# Swapping side chains on a minibinder for prefoldin

The surface this binder covers, on the alpha subunit of prefoldin from Amoebozoa, combines the sides of helices with the edge of a beta strand. It carries both hydrophobic and charged side chains. The 72-residue minibinder meets it with one strand and two helices.

Target sequence: MAAPGGQQGQPIPITSLSLEQLSNLKQQFEEEAQTLAASLQKLKTAGQRFLDSKDSLAALTPETNGREVLAPLTSSLYVKGKLTNVEAVMIDIGTGYYIERTPQQAQEYVDRKLGLVQENAEKLQQALLTKRKNLEAIIGVMQEKMAQQPQ

Starting binder: PIVIIIIFDESDEILEFFLELLARMIRQRRKRGDSDGDESEAQVDDEVFIVLFKIAFKFWDTDVRDAEEDDE

Folding the sequences together gives this model.
Amino acid sequence: MAAPGGQQGQPIPITSLSLEQLSNLKQQFEEEAQTLAASLQKLKTAGQRFLDSKDSLAALTPETNGREVLAPLTSSLYVKGKLTNVEAVMIDIGTGYYIERTPQQAQEYVDRKLGLVQENAEKLQQALLTKRKNLEAIIGVMQEKMAQQPQ
Amino acid sequence: PIVIIIIFDESDEILEFFLELLARMIRQRRKRGDSDGDESEAQVDDEVFIVLFKIAFKFWDTDVRDAEEDDE
């Protein structure tokens, strides 16, 4: 395993680094791992929200048209409403922009987005695992050097 | 009373999160360089920055393509 200090050149073995250099690298890798973990959690949370939307879309069929639902006005006050026009859903694709789709088209849209989230979450997971493995190696070398220090 | 069904696209929140994270990383690199003047620390951050940048670009590119399809 090599330290990143000359990444475009030849790798430098971490066993050749001083304890001070290793401590700085350890802190840097810890910060990077935290950043990757936060990014992964953001994607996982978004992915769950897409899955929830997909499940809700699956309930929209012509048979549900006209069903009564309770729509919240406040946390304590509800009003009865009817599901009408279940063949048209609105997708908020960004600030100020909405598109109209059938439930099937909306499902395809959500599936595509979910695939994108899942693919990139896998990439982040691998980067995080690699960073953590490198961190363990740095810690091991630091412990070995500390055991070899002159008293 | 009519109930309108709205599906929220989480991609916009994801993009904003990554853009803000990248901006913070740029500020942190500048801060480390100012205090040390050590160029080696700036280069060590590039790999993670590049991974996160590529992800942000992917979500941005997808948003642009979705907007173009809706104009048709």

All structures and binding effects here are model predictions, not experimental measurements. Each round makes its swaps in the binder, starting from the best design so far.

## Round 1: E to R at position 47

Can you tell whether binding gets better or worse with this swap?

Prediction: Most likely neither. On the binder's second helix, E47 hydrogen bonds to target Q7, while arginine finds no lasting partner. That bond seems to matter little, and the starting design stays.

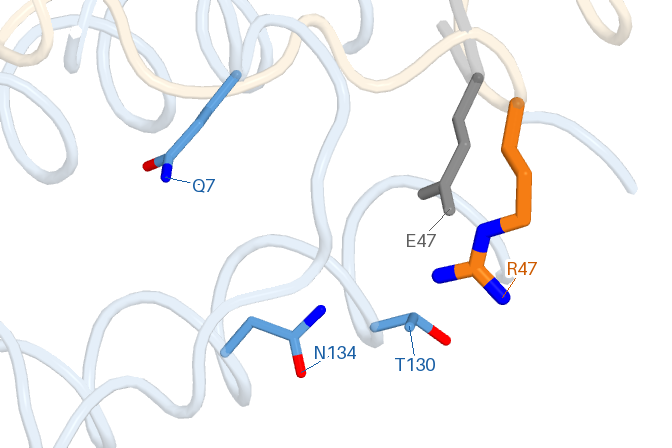
E to R at position 47 near target Q7, T130 and N134, with the old side chain gray, the new one orange and target residues blue. In every panel, a dashed line is a polar contact in that particular model; the discussion ignores those that don't recur across predictions.

## Round 2: I to F at position 5, F to Q at position 17

Does the binder bind better with this pair?

Prediction: No, far worse. Binder I5 rests against target L60 and V89 and pairs with the M90 backbone, while binder F17 covers target A38, S39 and K42. The variant cannot be placed reliably and is dropped. Crowding at the strand or lost aromatic packing could be responsible.

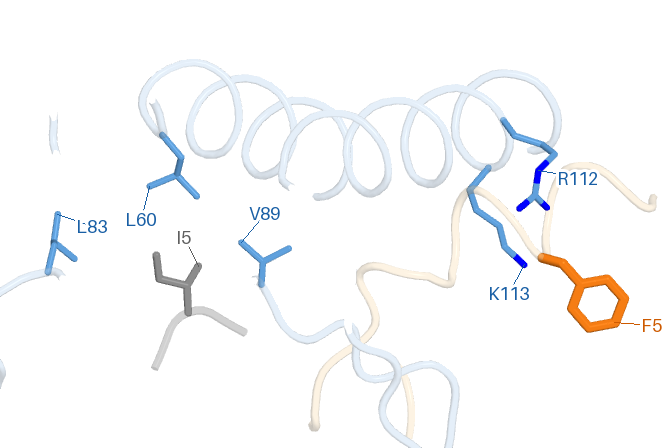
I to F at position 5, overlaid on the earlier pose near target L60 and V89.

## Round 3: F to Y at position 17

How does this swap affect the thermodynamic favourability of binding?

Prediction: It goes up. The ring, on the first helix, still lies against target S39 and K42, and its new hydroxyl hydrogen bonds to the S39 backbone. Adding a polar anchor while keeping the ring probably explains the gain. Y17 is carried forward.

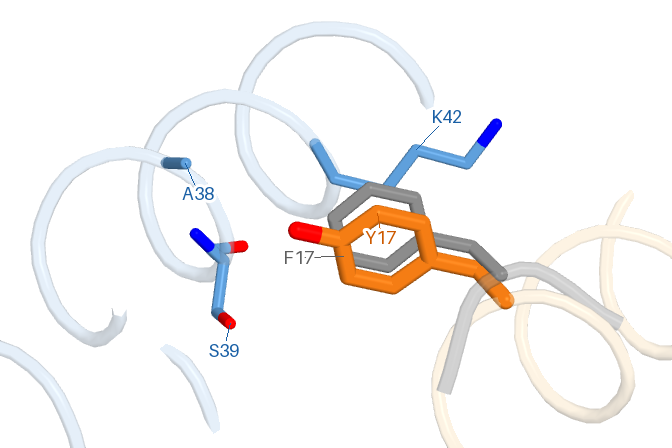
F to Y at position 17 beside target A38, S39 and K42.

## Round 4: V to L at position 3, D to Y at position 45

Is this pair favourable or unfavourable for binding?

Prediction: Strongly unfavourable. Binder V3 touches target V69, G81 and L83, and binder D45 hydrogen bonds to target Q28 near the like-charged E32. Both replacements are larger and may fit poorly, but without a dependable pose the cause is unclear. Neither is kept.

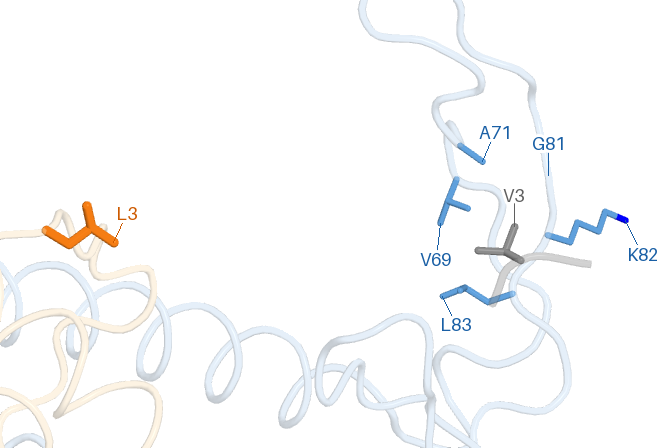
V to L at position 3, overlaid on the earlier pose near target V69, G81 and L83.

## Round 5: V to K at position 3, T to D at position 62

Do these swaps improve binding, or are they a liability?

Prediction: They improve binding. K3 trades valine's hydrophobic contacts for a salt bridge with target E87. D62 keeps threonine's contact with target L116 and adds bridges to R112 and K113, although binder E13 and D63 lose theirs. Charge matching plausibly helps at either site, and both swaps go forward.

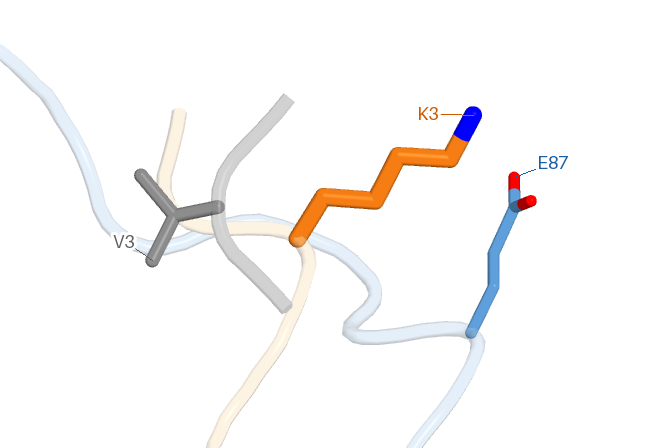
V to K at position 3 beside target E87, with the old binder overlaid on the new pose.

## Round 6: I to Q at position 7, F to L at 18, S to A at 40, D to G at 70

Does binding get worse or better with this variant?

Prediction: Much worse, most likely. Binder I7 nestles among target S53, L57, V89 and V110, binder F18 meets target S39 and L43, and binder D70 pairs with target R101. S40 has no stable partner. No trustworthy pose emerges, and the set is discarded. Polar glutamine in a largely hydrophobic site is one suspect.

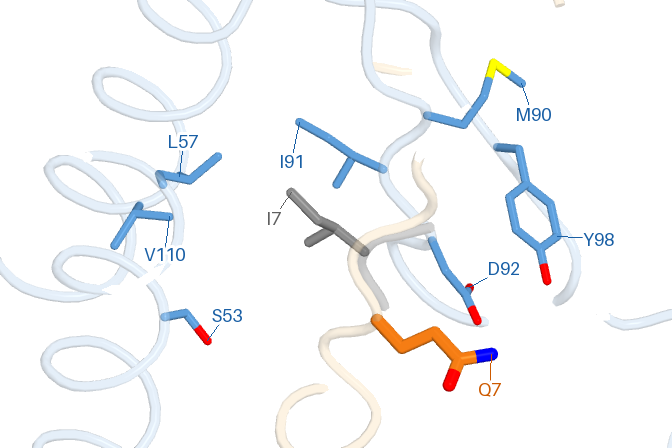
I to Q at position 7 among target S53, L57 and V110.

## Round 7: F to R at position 8, V to S at 44, D to Q at 62, D to L at 63

Does the binder hold the target better with these swaps?

Prediction: Yes, better. R8 stays against target D92 and adds a hydrogen bond to its backbone. S44 exchanges valine's contact with target F29 for hydrogen bonds to Q28, E32 and K131. Q62 gives up its predecessor's salt bridges but still touches target L116, and position 63 remains peripheral. The new hydrogen bonds may outweigh the lost bridges. All four swaps are kept.

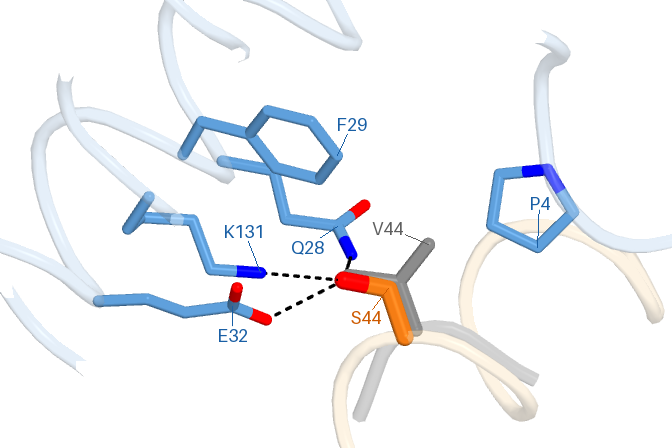
V to S at position 44 near target Q28, F29, E32 and K131.

## Round 8: E to Q at position 13, E to Y at position 47

What does this pair do to the favourability of binding?

Prediction: It is essentially unaffected. Position 13 only grazes target K42 either way. Y47 settles against target A127, where glutamate merely brushed K131, but binder E41 loses its bond to target Q28. Neither swap is adopted.

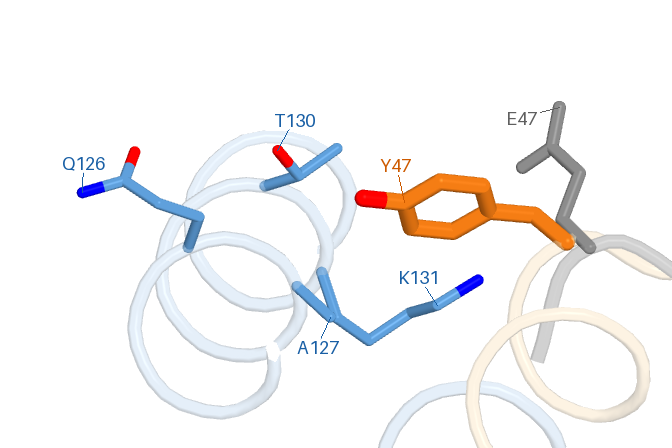
E to Y at position 47 near target A127 and K131.

## Round 9: D to K at position 9, I to V at 14, S to I at 40, K to S at 58

Is this combination favourable or unfavourable?

Prediction: Neither; it looks neutral. K9 loses aspartate's bonds to target D92, Y109 and K113, and the shorter V14 draws back from target L43 and A46. S58 replaces a bridge to target E119 with a hydrogen bond to N120. I40 newly reaches hydrophobic target I12, L17 and L25, which may offset the losses. The best design so far stands.

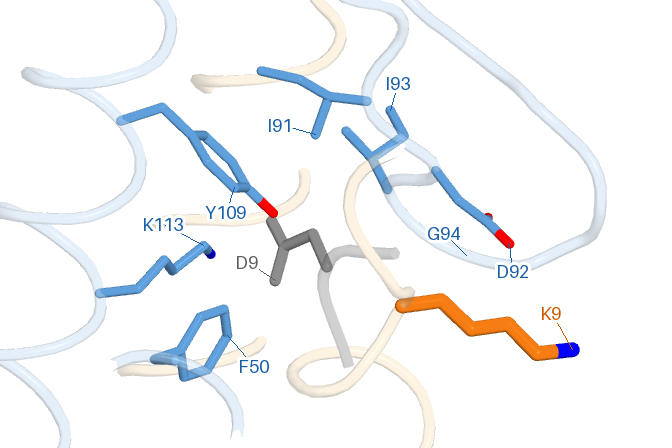
D to K at position 9 near target D92, Y109 and K113.

## Round 10: K to R at position 3, D to T at 9, S to A at 44, D to S at 66

Does this set improve binding, or is it a liability?

Prediction: It's a serious liability. R3 loses backbone pairing with target E87, and A44 lacks the hydroxyl that made serine's hydrogen bonds. Positions 9 and 66 both give up bonds to target Y109 and K113. The combined loss of polar anchors probably does the damage, and the set is dropped.

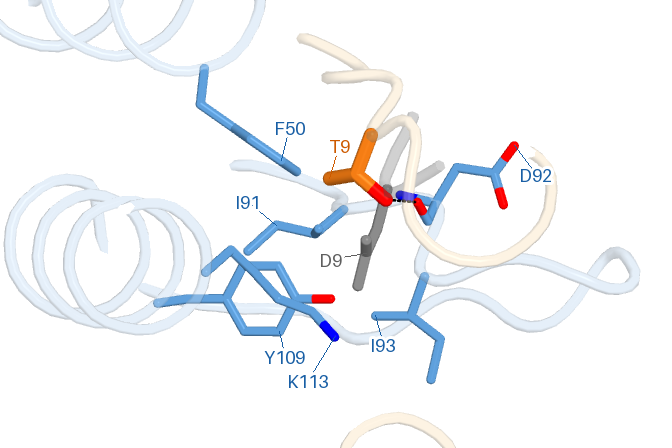
D to T at position 9 near target F50, D92, Y109 and K113.

## Round 11: S to K at position 40

Can you tell whether this swap makes binding worse or better?

Prediction: Most likely neither. Serine only skims target P4 and G5, and lysine makes no lasting contact, so little seems to be at stake. S40 stays.

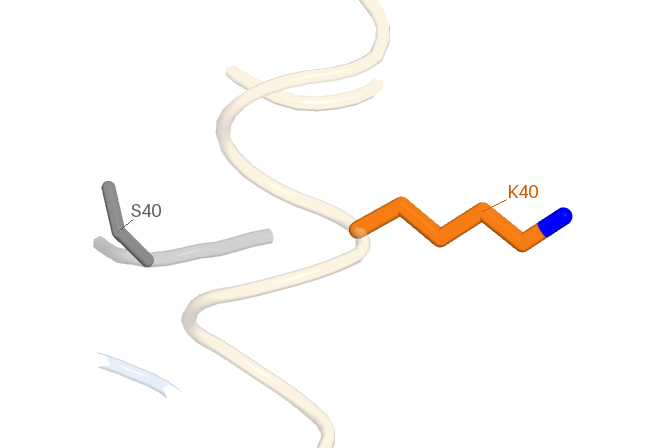
S to K at position 40, with the old binder overlaid on the new pose and no target residue close enough to draw.

## Round 12: E to A at position 41

Does the binder bind better with alanine here?

Prediction: No, about the same. Glutamate's packing against target Q28 goes, but the hydrogen bond to Q28 survives because it uses the binder's backbone. The side chain appears dispensable, though the swap is not adopted.

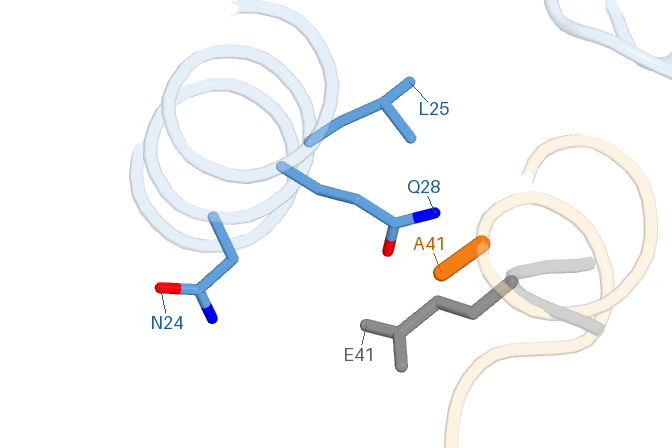
E to A at position 41 beside target N24, L25 and Q28.

## Round 13: F to M at position 18, E to D at 41, F to L at 59, Q to I at 62

How is the thermodynamic favourability of binding affected?

Prediction: It goes down sharply. Binder F18 and F59 both press on target L43, and neither replacement does. L59 also loses target V117 and N120, and D41 loses the bond to target Q28. I62 adds contact with target K113. Thinner hydrophobic packing is a likely cause, and the set is rejected.

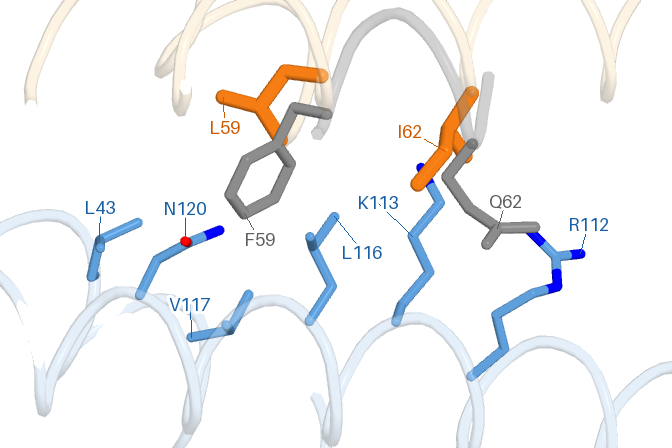
Q to I at position 62 and F to L at position 59 near target L43, K113 and L116.

## Round 14: S to W at position 40, F to L at 59, Q to H at 62, L to E at 63

Would you call these swaps favourable or unfavourable?

Prediction: Neither; they look neutral. Of phenylalanine's partners, L59 keeps only target L116, while contacts at 62 and 63 change little. W40 reaches target I14, L17 and L25 and hydrogen bonds to the I12 backbone, perhaps compensating for the lost ring. None is carried forward.

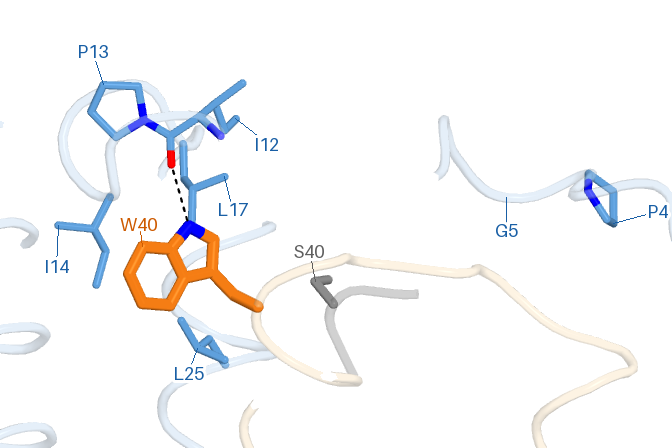
S to W at position 40 near target I12, I14, L17 and L25.

## Round 15: I to V at position 7, K to N at position 58

Is this pair an improvement or a liability?

Prediction: Neither; it's neutral. Valine, hydrophobic and suited to strands like isoleucine, preserves contact with target V89 and backbone pairing with M90 and D92. N58 trades the bridge to target E119 for a hydrogen bond to N120, and removes a positive charge near K123. I7 and K58 stay.

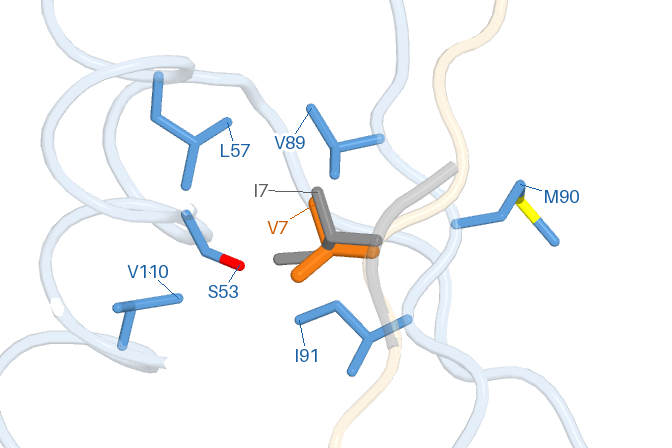
I to V at position 7 near target L57, V89 and M90.

## Round 16: D to W at position 9, L to T at position 52

Does binding get better or worse with this variant?

Prediction: Far worse, most likely. Binder D9 fits among target F50, I93, Y109 and K113, whereas binder L52 only brushes the target's helices. The variant has no reliable placement and is dropped. Tryptophan may be too bulky here, though threonine could contribute.

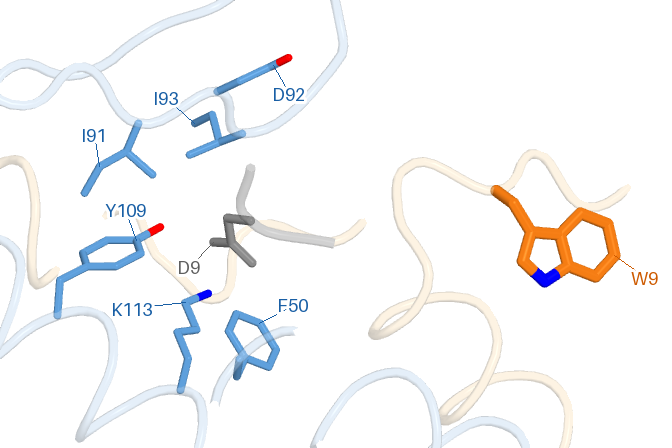
D to W at position 9, overlaid on the earlier pose near target F50, Y109 and K113.

## Round 17: Q to N at position 43, D to E at position 70

Does the binder bind better with these two swaps?

Prediction: No, about the same. The shorter N43 loses contact with target P4. E70 keeps aspartate's contacts with target Y97 and I99 but loses the R101 salt bridge. Both losses seem tolerable, and neither swap is adopted.

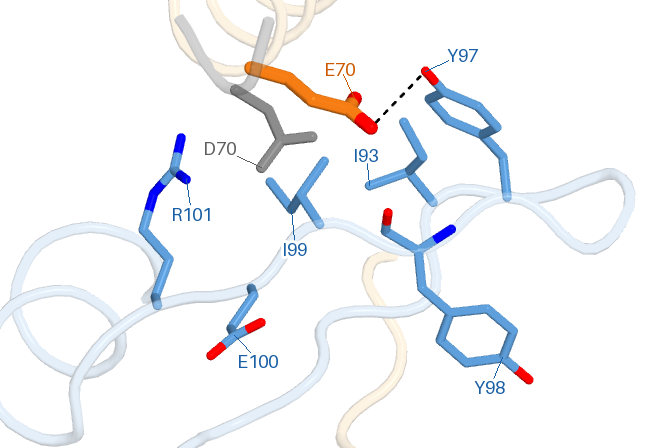
D to E at position 70 near target Y97, I99 and R101.

## The resulting design

The best design overall comes from round 7 and is predicted to bind far better than the start. It carries K3, R8, Y17, S44, Q62 and L63.

Final binder: PIKIIIIRDESDEILEYFLELLARMIRQRRKRGDSDGDESEAQSDDEVFIVLFKIAFKFWDQLVRDAEEDDE

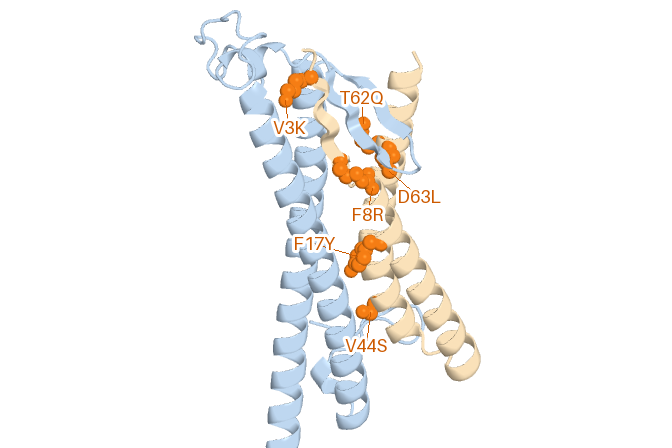
The final complex, with the target pale blue, the binder pale orange and side chains that differ from the start as orange spheres.

## What this target wants

The predictions favour a binder strand paired with the target backbone from E87 to D92, with branched hydrophobic side chains at binder positions 5 and 7. On the helices they favour tyrosine at 17, the only gain traced to a single swap, and phenylalanines at 18 and 59 against target L43.

Around that core, they favour aspartates at binder 9 and 66 facing target Y109 and K113. Lysine at 3, arginine at 8 and serine at 44 are supported only as parts of groups. Binder positions 41 and 47 look tolerant. A large hydrophobic residue at 40 reaches target L17 and L25 and may cushion losses at 9 or 59, though it brings no predicted net gain in the combinations tried.

The predictions caution against bulky aromatics at binder 5 or 9, a polar residue at 7, and removing both core rings or several polar anchors together. Each of these cautions is inferred from combined swaps.